Interviewer: The target is an AraC effector-binding domain-containing protein from Paenibacillus.

Target sequence: MNEPTIIELGEMKIGGLHVRAAETERGTDSAVARLWEQFRSSDRCIAKEAEARNPSVTYALYAEYNRSDNGACTIVIGQEVSGDDAFEEGADCKIVTLPASRYAVFTTRPGPALEVTAETWAAIDRYFETSAYRRRYSGDFELYDAKASDPGEAIVDIYISVTDEP

Starting binder: MTKKQVKDVVDIIDEFDEKSSKLADKTIKKLKKIEEKVKDDKDKEYTVKLAVMFFQNQKYLLKGLLKQKKREVRKLA

In silico complex, binder last:
Amino acid sequence: MNEPTIIELGEMKIGGLHVRAAETERGTDSAVARLWEQFRSSDRCIAKEAEARNPSVTYALYAEYNRSDNGACTIVIGQEVSGDDAFEEGADCKIVTLPASRYAVFTTRPGPALEVTAETWAAIDRYFETSAYRRRYSGDFELYDAKASDPGEAIVDIYISVTDEP
Amino acid sequence: MTKKQVKDVVDIIDEFDEKSSKLADKTIKKLKKIEEKVKDDKDKEYTVKLAVMFFQNQKYLLKGLLKQKKREVRKLA
Repeated sequence: MNEPTIIELGEMKIGGLHVRAAETERGTDSAVARLWEQFRSSDRCIAKEAEARNPSVTYALYAEYNRSDNGACTIVIGQEVSGDDAFEEGADCKIVTLPASRYAVFTTRPGPALEVTAETWAAIDRYFETSAYRRRYSGDFELYDAKASDPGEAIVDIYISVTDEP
Repeated sequence: MTKKQVKDVVDIIDEFDEKSSKLADKTIKKLKKIEEKVKDDKDKEYTVKLAVMFFQNQKYLLKGLLKQKKREVRKLA
């Protein structure tokens, strides 16, 4: 694993379809894979046009971590939004606000999106075992832009929130 | 640009967005029917599923890019 690029981002709101799941559940039969299938098969939780920031980008967010025994988190697949009014009232859509933070950015090899993201998350876990950086767990996300548009040869950037400079 | 000219350009973009989205939806529906018909052959099923996902991805990406273009145009008013 090459050293990641470190960047700073301001506060972000990410909203969309959501599920609560164990943070270690990744791959083709995972909660995240099922959430992606829901996302691809419906128009549910698409933000109002005026509220969508970066509307050409899809985010897969892992947030609201429970760092107790089994580690649960909220997974959100959707869009960056400008405010809490991004969805119609009563819609079962979730908005998570991420604080301003530093991120270590890791990029997948080209390949089937669920496969390459799972591989990269495993490499990220290994990286942080010995890194001077510590994970903040304030919210971490996979960024799907034009590089990810071919689902069989996707390149995905994974942003991992970190607490300190090395 | 005048407010009318901006609205005209935005309307043209919206018309393209609506028509391309409908075409993508029809294409996706046809491909999903084929995916079901070939479900007993995993290699064929996977190839068709990748085609379905490709058009789903292109639809979302295109809609997002069109929203960005409309915002650029609206700044000219």

Designer: All structures and outcomes here are model predictions, and experiments might show something different.

Interviewer: The first trial is L50E. What happens?

Designer: Predicted affinity is lower, so the starting design remains the incumbent. Binder L50 only grazes target P151 and G152, and with glutamate there the model cannot place the binder reliably. A charge may be poorly suited to that spot, since neither proline nor glycine offers it an opposite charge.

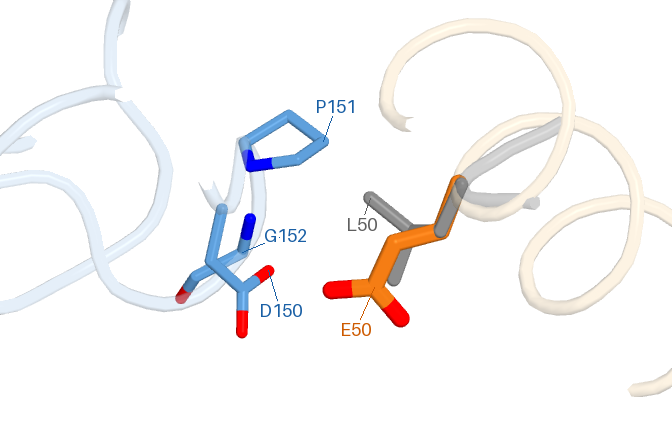
L50E, laid onto the earlier design's pose near target D150, P151 and G152, with the old side chain gray, the new one orange and target residues blue. Each close-up shows one of several predicted models, with close polar atoms joined by dashes; the text goes by what most predictions agree on, which may be fewer bonds.

Interviewer: What about R71N?

Designer: It is predicted to be deleterious and is dropped. Binder R71, on the second helix, hydrogen-bonds to the backbone of target E49 and A52. The variant's placement is uncertain, but asparagine is much shorter and probably cannot reach those backbone atoms.

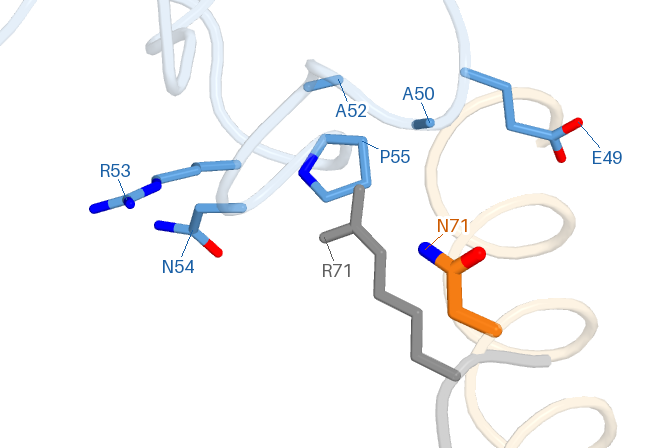
R71N beside target E49, A52 and their neighbours.

Interviewer: And L65E?

Designer: The modelled interface deteriorates, so we keep the leucine. Binder L65 rests against target S56, whereas the glutamate version has no dependable binding arrangement. Partly burying a carboxylate costs it contact with water, which may be the problem here.

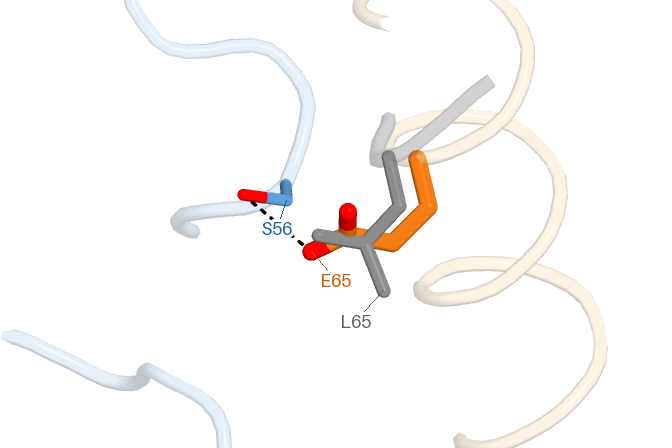
L65E beside target S56.

Interviewer: How does M53E fare?

Designer: Predicted affinity is higher, and this variant becomes the incumbent. Binder M53 lies against target R40 and P151. Glutamate keeps both contacts and adds a salt bridge to R40, the likely source of the gain. Nearby, binder L50 also settles against target G152.

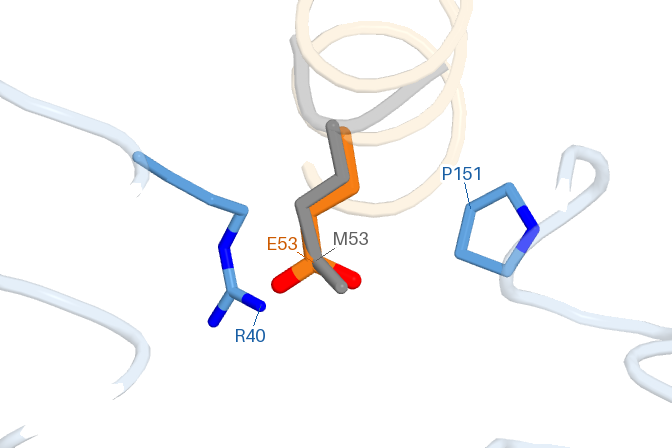
M53E with target R40 and P151.

Interviewer: With E53 in place, what does F54I do?

Designer: The binder is far less likely to bind, by the model, and the mutation is discarded. Binder F54 presses against D150 and P151 in a target loop, while the isoleucine variant finds no convincing position. Aromatic rings stack well on proline, and I suspect a smaller, branched side chain cannot replace that flat surface, even though it is hydrophobic.

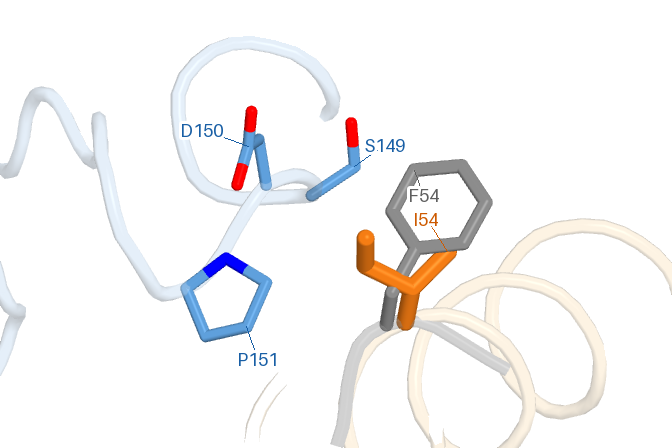
F54I next to target S149, D150 and P151.

Interviewer: What is the result for L65F?

Designer: It is predicted to be severely damaging, so L65 stays. The model can no longer seat the binder with confidence. Phenylalanine is nonpolar like leucine, but its rigid ring may not fit against target S56. Together with L65E, this suggests that the site is sensitive to both shape and polarity.

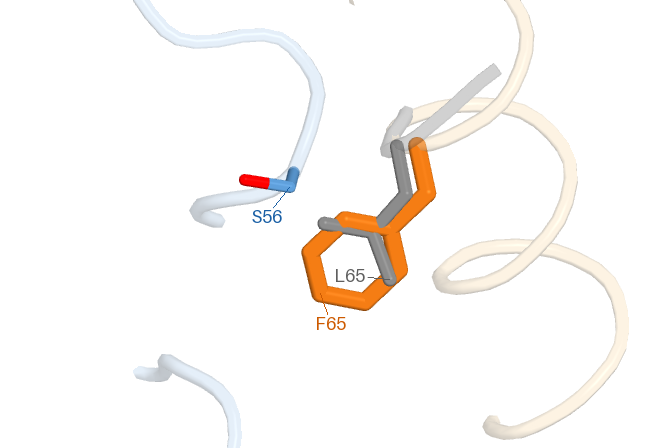
L65F beside target S56.

Interviewer: Next comes E18K.

Designer: That is predicted to be neutral, and the incumbent stands. Binder position 18 is on the first helix and makes no lasting contact with the target as either glutamate or lysine. That is presumably why even a charge reversal goes unnoticed.

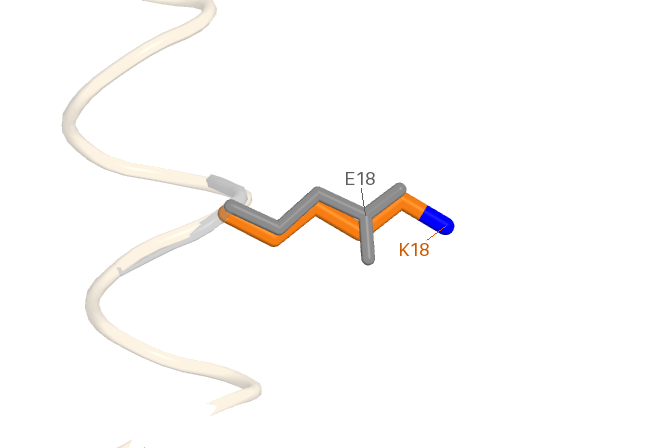
E18K, with no target residue close enough to be drawn.

Interviewer: What follows from Q58L?

Designer: Predicted affinity is about the same, so the mutation is not adopted. In the incumbent, binder Q58 hydrogen-bonds to target S149, including its backbone. Leucine loses that bonding and makes no stable contact in its place. These bonds seem to add little, perhaps because water can satisfy the same groups.

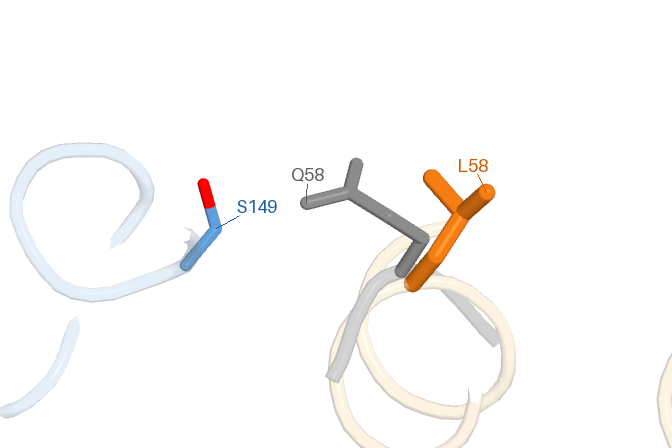
Q58L near target S149.

Interviewer: How about G64H?

Designer: The modelled interface deteriorates sharply, and we keep the glycine. Binder G64 just brushes target P55 and S56, and the histidine variant cannot be positioned with any certainty. Having no side chain probably lets the helix approach this loop closely, leaving no room for a ring.

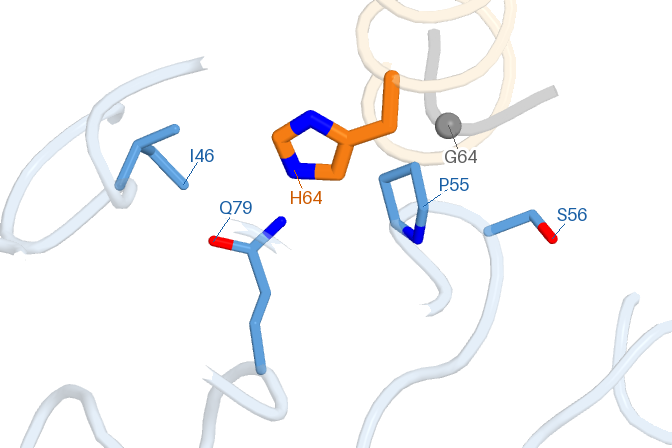
G64H among target I46, P55, S56 and Q79.

Interviewer: And L50R?

Designer: Predicted affinity is much lower, so it is rejected. Binder L50 now sits against target P151 and G152, and arginine leaves the model without a trustworthy complex. Both a negative and a positive side chain have fared badly here, which points to a preference for nonpolar contact with this loop.

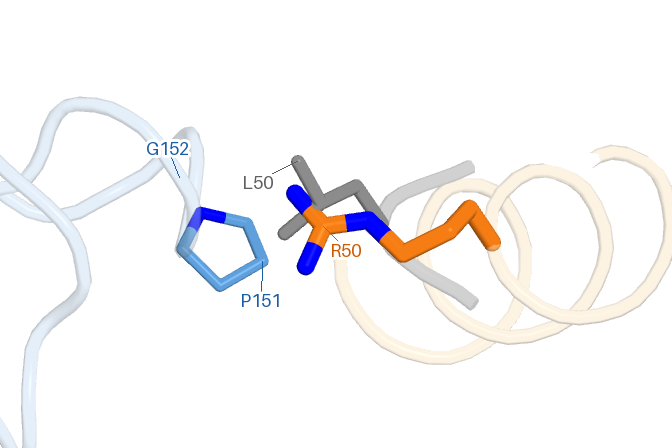
L50R next to target P151 and G152.

Interviewer: What does L61F give?

Designer: A variant that is much less likely to bind, by the model, so the incumbent is unchanged. Binder L61 nestles against target A146, and with phenylalanine no clear binding mode emerges. Alanine suits a hydrophobic partner, so the ring's bulk or shape is the more plausible trouble.

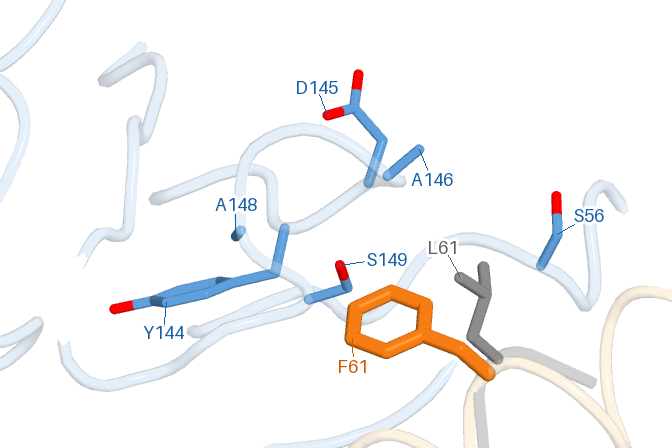
L61F surrounded by target S56, Y144, A146, S149 and neighbouring residues.

Interviewer: How does Y60E turn out?

Designer: It is predicted to be strongly deleterious and is set aside. Binder Y60 hydrogen-bonds to the backbone of target F39 and S42 and leans on target R40. The glutamate variant's position is unresolved. It gives up both the hydroxyl and a broad nonpolar surface while adding a charge, and this trial alone cannot separate those effects.

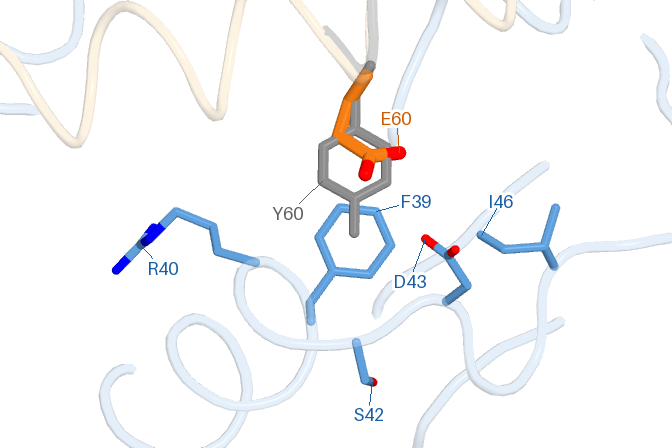
Y60E, laid onto the earlier design's pose near target F39, R40, S42, D43 and I46.

Interviewer: What about Q68M?

Designer: It is predicted to be tolerated, with no real gain, so Q68 remains. The binder's glutamine touches target P55 and hydrogen-bonds to target S56. Methionine keeps the proline contact and loses the bond. Either that bond is worth little, or the more hydrophobic side chain makes up for it.

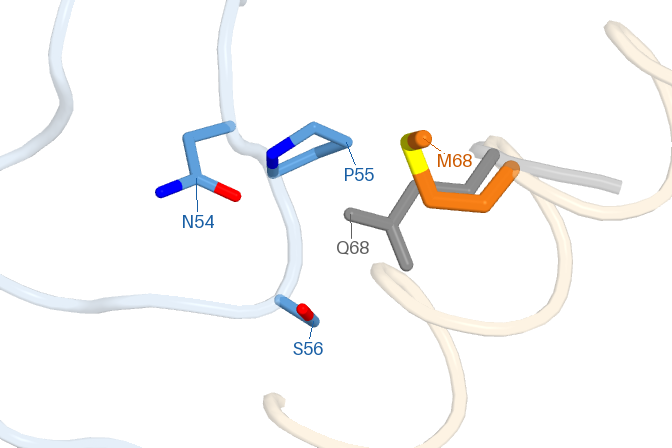
Q68M beside target N54, P55 and S56.

Interviewer: What happens with K67V?

Designer: The modelled interface improves, and V67 joins E53 in the incumbent. Binder K67 lies against target E49 and P55, and valine touches the same residues. Meanwhile, binder R74 loses its salt bridge to target E49, so the contacts alone don't explain the gain. A compact nonpolar group may simply suit the proline better than a flexible, charged one.

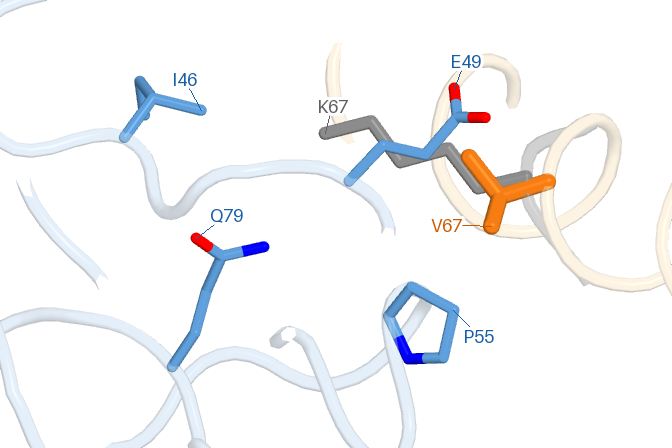
K67V among target I46, E49, P55 and Q79.

Interviewer: And Y60L, on that background?

Designer: It is predicted to be beneficial and is carried forward. In this incumbent, binder Y60 contacts target F39 and hydrogen-bonds to the backbone of F39 and S42. Leucine keeps the contact with F39 without those bonds, and binder L61 loses a contact with target S56. Why it does better is unclear from the contacts. Set beside Y60E, though, it suggests that nonpolar contact matters more here than the tyrosine's hydrogen bonds.

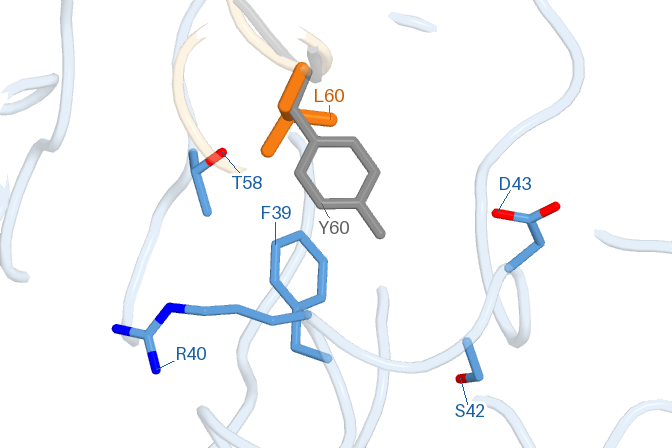
Y60L near target F39, R40, S42, D43 and T58.

Interviewer: Which design is best overall?

Designer: The one carrying M53E+K67V+Y60L. Its predicted affinity is much higher than the starting design's, and its interface is modelled with confidence.

Final binder: MTKKQVKDVVDIIDEFDEKSSKLADKTIKKLKKIEEKVKDDKDKEYTVKLAVEFFQNQKLLLKGLLVQKKREVRKLA

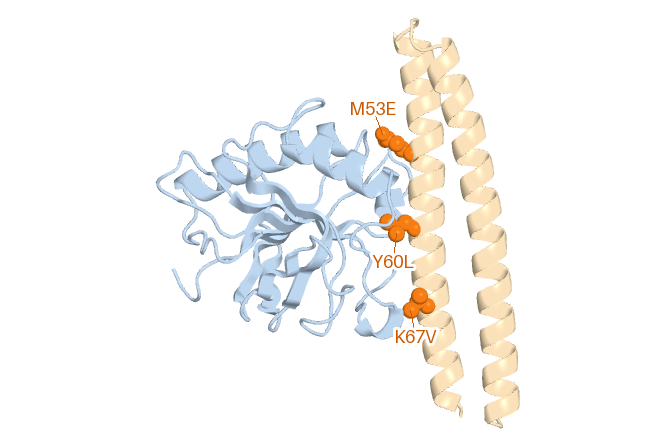
The whole final complex, with the target pale blue, the binder pale orange and the side chains that differ from the start as orange spheres.

Interviewer: So what does this target want from a binder?

Designer: The predictions favor one helix, here the binder's second, presenting closely fitted nonpolar side chains supported by polar contacts. Binder L50 and the aromatic F54 cover the target loop around P151. Leucines at binder positions 60, 61 and 65 meet target F39, A146 and S56 respectively. Near target P55, the model prefers glycine to histidine at binder position 64, and valine to lysine at 67.

Among the polar contacts, the predictions favor glutamate at binder position 53 to pair with target R40, even though the like-charged target E37 is close. They also favor the long arginine at binder position 71, which reaches the backbone of target E49 and A52. Binder K49 and K70 form salt bridges with target E37 and E49 respectively, and binder Q56 and N57 hydrogen-bond to the backbone of target R40 and S149, but no trial tests these positions. Binder positions 18, 58 and 68 each accept the substitution tried.

The predictions argue against either charge at binder position 50, and against glutamate at 60 or 65. They also disfavor rings at 61, 64 or 65, swapping the ring at 54 for isoleucine, and shortening R71 to asparagine.